The starting design is a 73-residue minibinder modelled against the ATP synthase epsilon chain of Candidatus Woesebacteria. Every structure and binding effect described here is computed, not measured.

Target: MSKLAISIVTPEKIIYEEQGIDSISLPTTQGEITILPKHIPLIAKVTPGEIVIRKDSKETSLVTTQGFLKLDSDGSASILADYAIRSEEVEIAKVLEAKKKAEESMKAKRTEKEFAIAEADLRRTLIELKVAQKRRIKIREV

Starting design: MDRERLEELKELFEELEKNKGEKNSPRYRFARKLFKMYIEFASGDSKFPADDAGELSEDLYFFVKRWLLWLKR

The predicted pose of the binder on its target:
Amino acid sequence: MSKLAISIVTPEKIIYEEQGIDSISLPTTQGEITILPKHIPLIAKVTPGEIVIRKDSKETSLVTTQGFLKLDSDGSASILADYAIRSEEVEIAKVLEAKKKAEESMKAKRTEKEFAIAEADLRRTLIELKVAQKRRIKIREV
Amino acid sequence: MDRERLEELKELFEELEKNKGEKNSPRYRFARKLFKMYIEFASGDSKFPADDAGELSEDLYFFVKRWLLWLKR
């Protein structure tokens, strides 16, 4: 049985790298897709959201903002993303503080550049909170 | 495929290699992977089929260009 291989890379480091993957689900501009073994080659734009990697009945969840997926014919997948973090590594208290700081920055008199930075920070923290909270509920139900 | 855009990115990548010297840093390797992905997509005649190929090509170009310019600084 063929399996997928995946690497998730950001400008700072490799966030996730593993072989023997059963499926990869991710948000794209075409909607959420799930890649299975034997999928044809693909390049897709990854949109902000949750990436779910399934191996041997285990799920690994990651948060990403944006990037690109390349899937080769041999089942090798690469995701090159601006930002990614494993959902289990999201520290809710730190994200809540970052969210509060971003909200305060958006209320202050700021240049358009400073406002855009704060807005991007807010969007990132909201995604992190949503995914981390979702995963805590899912873990309890299993 | 836009040959002018491809040549532009090639020049930026070569300038980065010549002037910065960071050949094994994570940021350099990320830029190389992006550039390779763009070349494969831009040179492929249907290896990577896409319903929105024009839009995807443009998004990938700007994504690569932003990172190359950022690394230059």

The binder's second and third helices, with the loop between them, cover a hydrophobic patch on the target's strands around V9, I43, F68 and L80. Salt bridges to target E12, K45 and K70 line the edge. This design is the first reference, and each round modifies the current reference.

## Round 1

Binder R27 pairs with target E12, F48 touches target P41, L42, I43 and K70, and L60 rests on target F68. Would R27Q/F48M/L60Y tighten or loosen the grip?

Prediction: Loosen it greatly. Q27 loses the salt bridge and M48 keeps only target I43, though Y60 still meets target F68. Either loss could contribute.

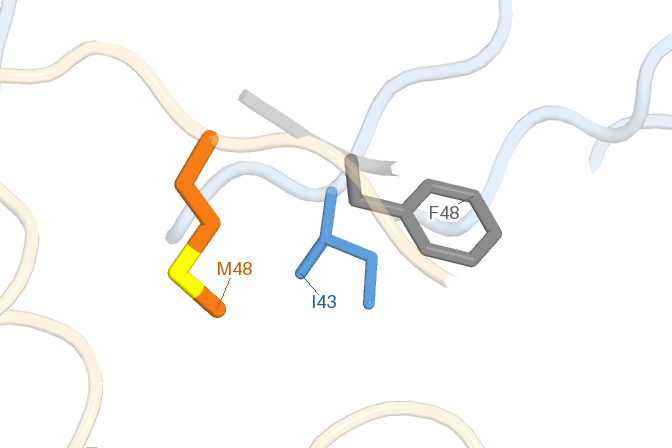
F48M beside target I43, with the old side chain gray, the new orange and target residues blue. Dashes in these pictures mark polar contacts in a single prediction; the text goes by what most predictions agree on, which may be fewer bonds.

## Round 2

Binder L34 lies against target L80. Is L34R favourable for binding?

Prediction: No, strongly unfavourable. The model finds no reliable placement, perhaps because a charge is costly against leucine.

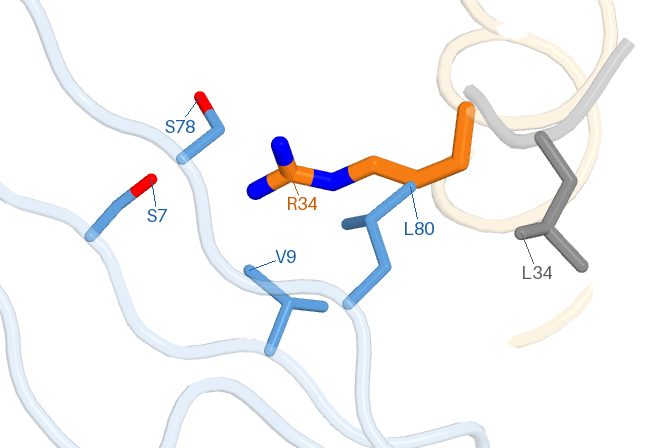
L34R overlaid on the earlier pose, with target V9 and L80.

## Round 3

Binder F30 covers target V9 to P11, L80 and A81; L56 spans target I43 to K45; both L56 and L60 touch target F68. Would F30Y/L56I/L60I disrupt binding?

Prediction: Yes, binding suffers. Y30 hydrogen-bonds to target E17 but leaves P11, I56 only grazes target F68, and I60 retains it. The new bond probably cannot repay the lost packing.

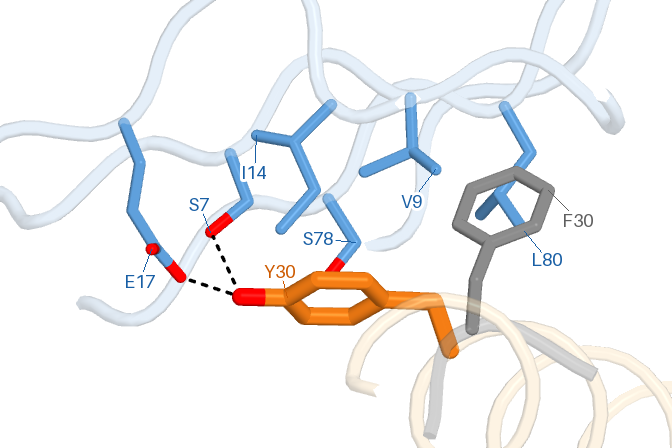
F30Y with target S7, V9 and E17.

## Round 4

Binder L56, L60 and F63 surround target F68. Does L56I/L60Q/F63P reduce affinity?

Prediction: Yes, sharply. No dependable pose emerges. Proline may distort the helix, and glutamine makes its face less hydrophobic.

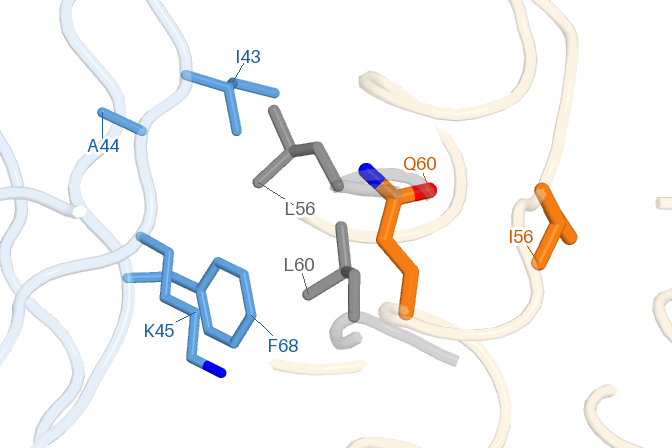
L56I/L60Q overlaid on the earlier pose, with target I43 and F68.

## Round 5

Binder L34 touches target L80, E40 pairs with target K70, and D52 hydrogen-bonds to target Q30. Would L34N/E40S/D52R strengthen or weaken the hold?

Prediction: Weaken it. Both polar links vanish, and N34 sets an amide against target L80. Any of these could be responsible.

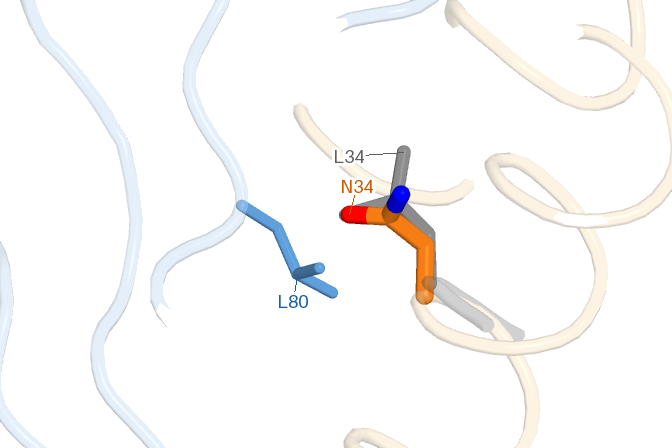
L34N against target L80.

## Round 6

Binder F48 sits on target P41, L42, I43 and K70. Is F48Y a favourable change?

Prediction: About neutral. Y48 keeps those contacts and hydrogen-bonds to target D72, a bond that may merely replace one to water. The reference stays.

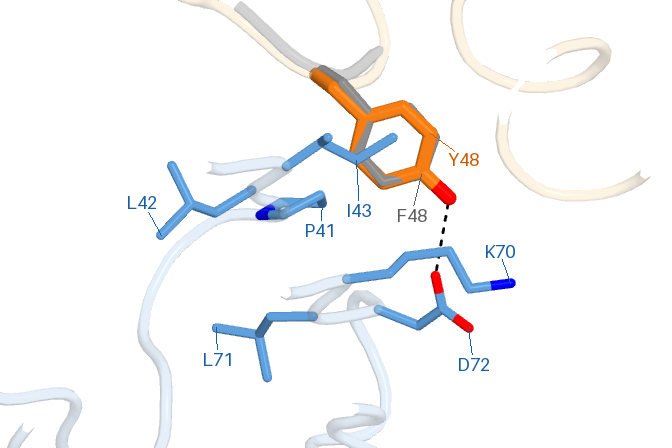
F48Y with target I43, K70 and D72.

## Round 7

Binder P26 touches target E12, K33 touches target L80, and D59 pairs with target K45. Would P26W/K33Y/D59F disturb binding?

Prediction: Yes, severely. The binder docks differently, with W26 at target I14, Y33 at target D72 and F59 at target F68 and L80. The added bulk and lost salt bridge plausibly undermine the original fit.

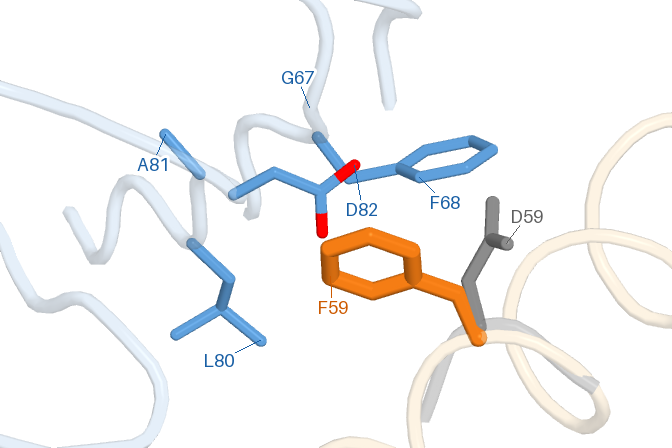
D59F with target G67, F68 and L80.

## Round 8

Binder P26 meets target E12, M37 reaches target I43, F68, K70 and L80, and F48 also covers target I43. Does P26A/M37F/F48M lower affinity?

Prediction: Yes, it lowers it. F37 keeps methionine's partners, but A26 and M48 merely brush the target, suggesting that thinner packing contributes.

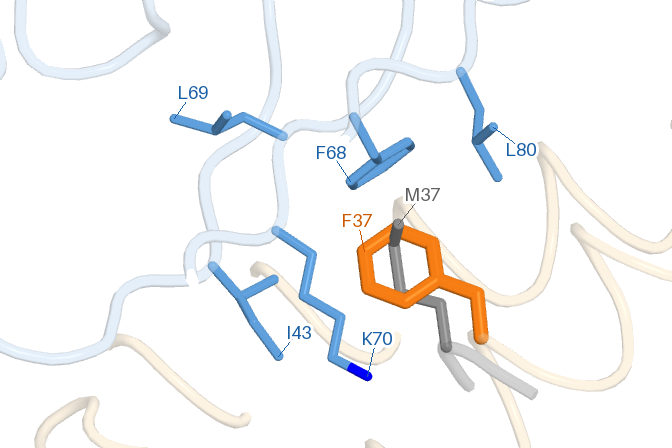
M37F among target I43, F68, K70 and L80.

## Round 9

Binder L60 leans on target F68. Would L60K tighten or loosen the grip?

Prediction: Loosen it greatly. The binder has no convincing pose, probably because this hydrophobic patch offers lysine's charge no partner.

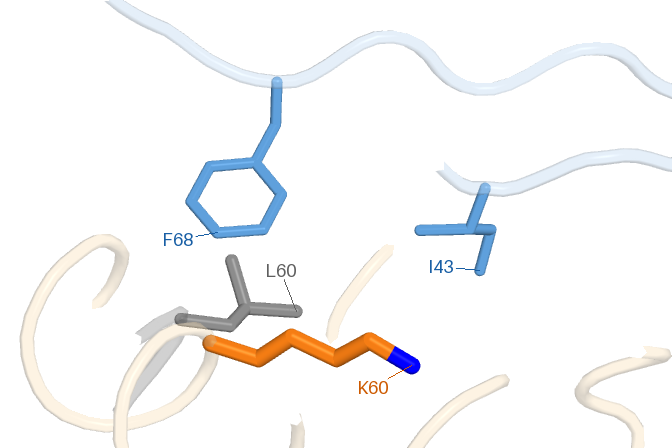
L60K with target I43 and F68.

## Round 10

Binder E40 forms a salt bridge with target K70, close to the like-charged target D72. Is E40D favourable?

Prediction: Yes, favourable. D40 keeps the bridge and nestles against target K70, with D72 still near. The binder's loop resettles: S46 meets target I43, K47 makes a backbone hydrogen bond to it, and F48 trades target P41, L42 and K70 for A44. The shorter acid may permit a closer fit. This becomes the reference.

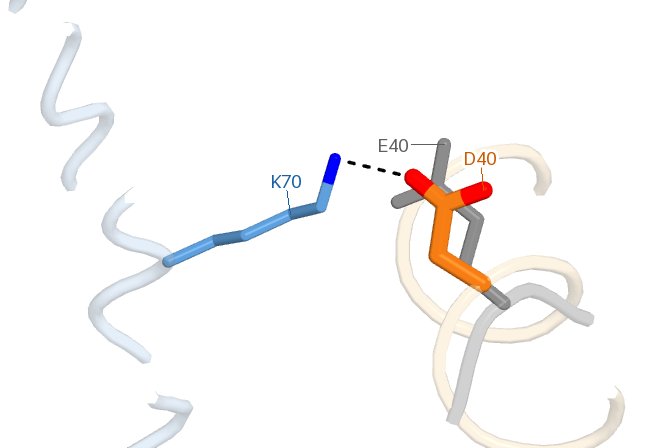
E40D beside target K70.

## Round 11

Binder L60 still contacts target F68. Would L60I disrupt binding?

Prediction: Yes, binding weakens. I60 reaches target F68, but binder S46 and K47 lose target I43, and F48 loses target F68. Branching near the backbone may unsettle neighbouring packing, so hydrophobicity alone seems insufficient.

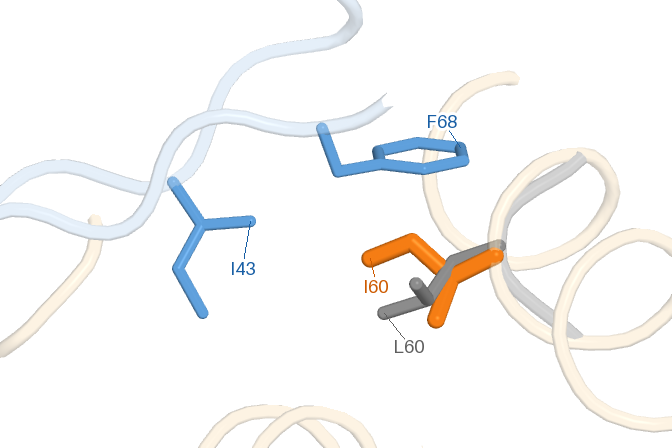
L60I with target I43 and F68.

## Round 12

Binder F30 covers target V9, T10, P11 and L80. Does F30E reduce affinity?

Prediction: Yes, drastically. The pose shifts and E30 retains only target V9 and L80, which probably make poor neighbours for a carboxylate.

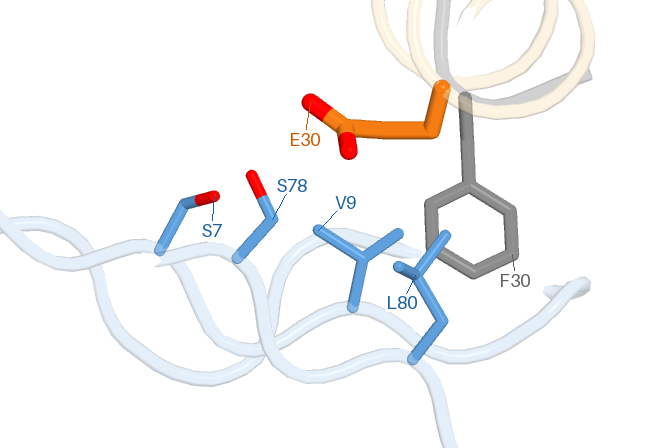
F30E with target V9 and L80.

## Round 13

Binder R29 touches target I14, F30 spans target V9 to P11, and D40 pairs with target K70. Would R29K/F30Y/D40L firm up or relax the hold?

Prediction: Relax it. The binder shifts, K29 disengages and L40 cannot form the salt bridge. Y30 again leaves target P11, bonding to S7 and E17, so its hydroxyl may draw the ring out of place.

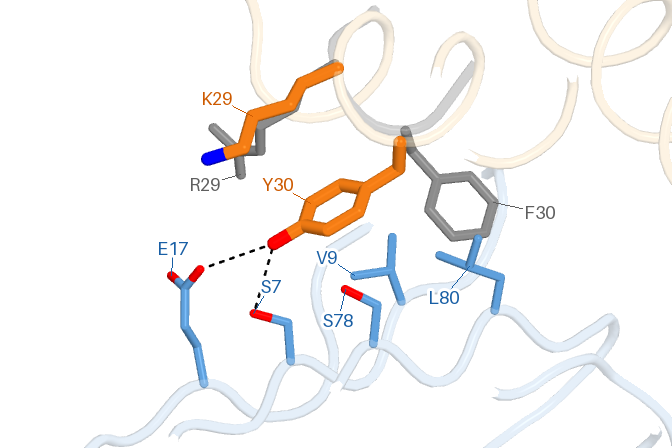
F30Y/R29K with target S7, V9 and E17.

## Round 14

Binder D51, in the loop, has no lasting target contact. Does D51K favour binding?

Prediction: It neither helps nor harms appreciably. K51 also stays clear, which likely explains why reversing the charge matters little. The reference stays.

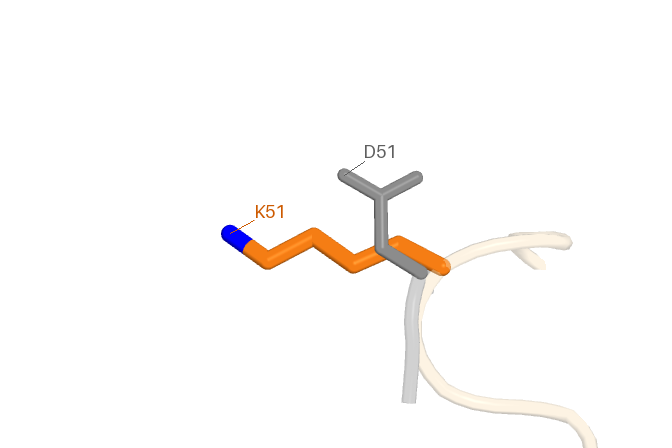
D51K, with no target residue near enough to draw.

## Round 15

Binder F48, L60 and F63 share target F68; F48 also touches target I43 and A44, and F63 target G67 and D82. Would F48I/L60Y/F63Y impair binding?

Prediction: Yes, heavily. Y63 adds hydrogen bonds to target L80's backbone and D82, and Y60 reaches target I43. However, I48 keeps only target I43 and binder K47 loses its backbone bond, so a loosened loop may outweigh the gains.

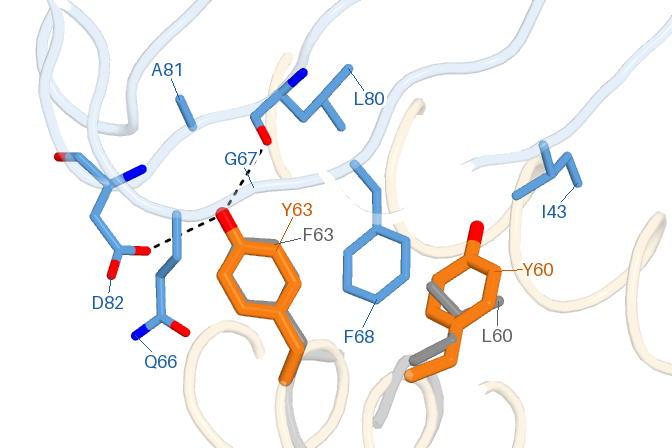
F63Y/L60Y with target I43, F68 and D82.

## Round 16

Binder K33 lies on target V9 and L80, D45 has no regular partner, and S46 touches target I43. Does K33M/D45R/S46I reduce affinity?

Prediction: No, it raises it. M33 covers the same residues without a charge, I46 spans target I43 and K70, and R45 skims target P41. Better hydrophobic coverage is a plausible cause, though no replacement is tested alone. All three enter the reference.

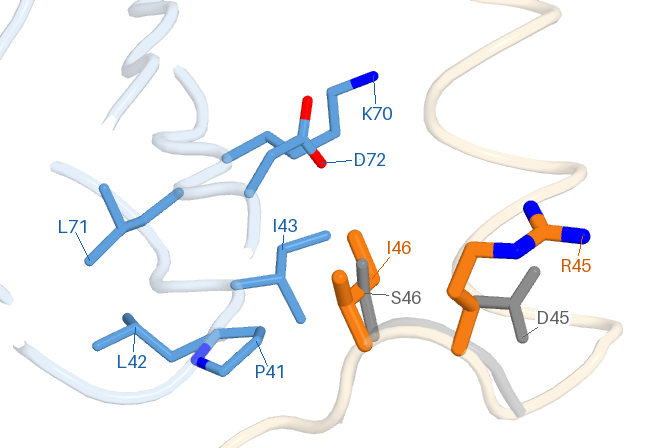
S46I/D45R with target P41, I43 and K70.

## Round 17

Binder M37 contacts target I43, F68, K70 and L80, D51 grazes target Q30, and R5 is away from the interface. Would R5T/M37F/D51K tighten or loosen the grip?

Prediction: Loosen it. F37 adds target L69, binder L60 loses target I43, and T5 and K51 make no lasting contact. The ring may crowd its neighbours, but the contacts give no clear explanation.

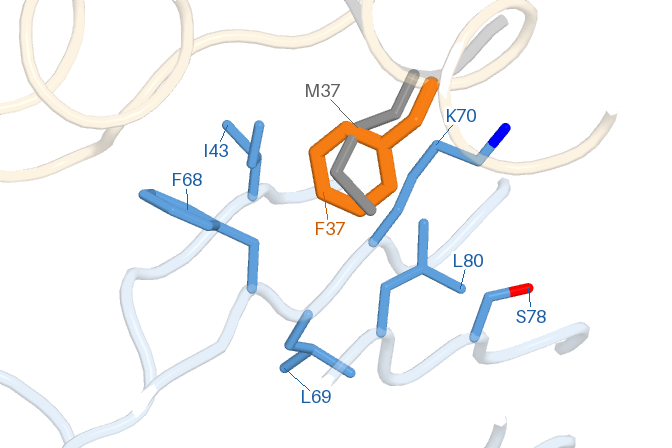
M37F with target I43, F68, L69 and L80.

## Round 18

Binder R29 touches target I14, F35 has no stable partner, and F63 covers target G67, F68 and A81. Is R29L/F35Y/F63A favourable?

Prediction: No, unfavourable. L29 keeps target I14 and Y35 stays clear, while A63 hardly reaches target F68 and binder W67 loses its bond to target D82. The missing ring is the likeliest cause.

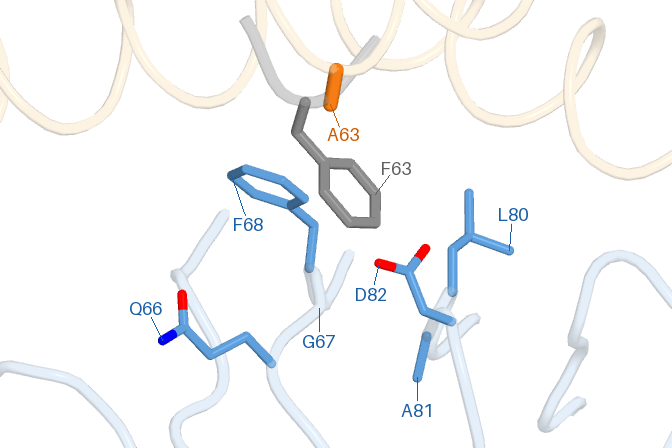
F63A with target G67, F68 and A81.

## What the target wants

The best design comes from round 16 and carries K33M/E40D/D45R/S46I. It has a confidently modelled interface and is predicted to bind far better than the start.

Final design: MDRERLEELKELFEELEKNKGEKNSPRYRFARMLFKMYIDFASGRIKFPADDAGELSEDLYFFVKRWLLWLKR

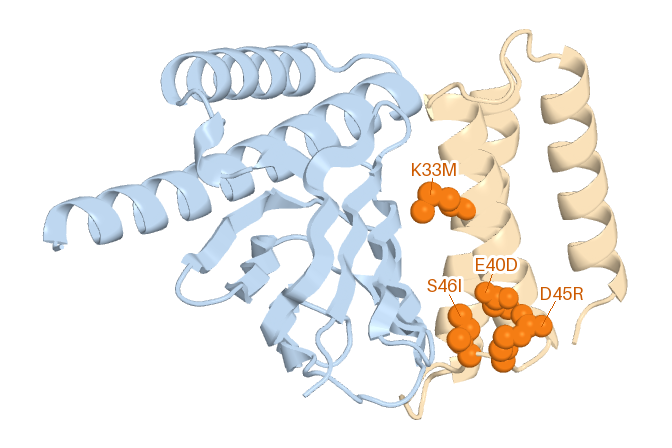
The final complex, target pale blue and binder pale orange, with changed side chains as orange spheres.

The predictions favour well-fitted hydrophobic side chains over target V9, P11, I43, F68 and L80. Binder F30, L34 and L60 have the most direct support, with L60 preferred even to isoleucine. M33, M37, I46, L56 and F63 complete the cover, though they are only varied in combinations. Position 48 appears to suit an aromatic ring, in a loop whose K47 backbone bonds to target I43.

At the rim, the predictions favour a short acid at binder position 40 facing target K70. The best design also pairs D59 with target K45, and R66 and W67 with target D82, while position 51 seems to tolerate either charge. The models argue against charges at binder positions 30, 34 and 60, and against giving up hydrophobic packing for extra hydrogen bonds.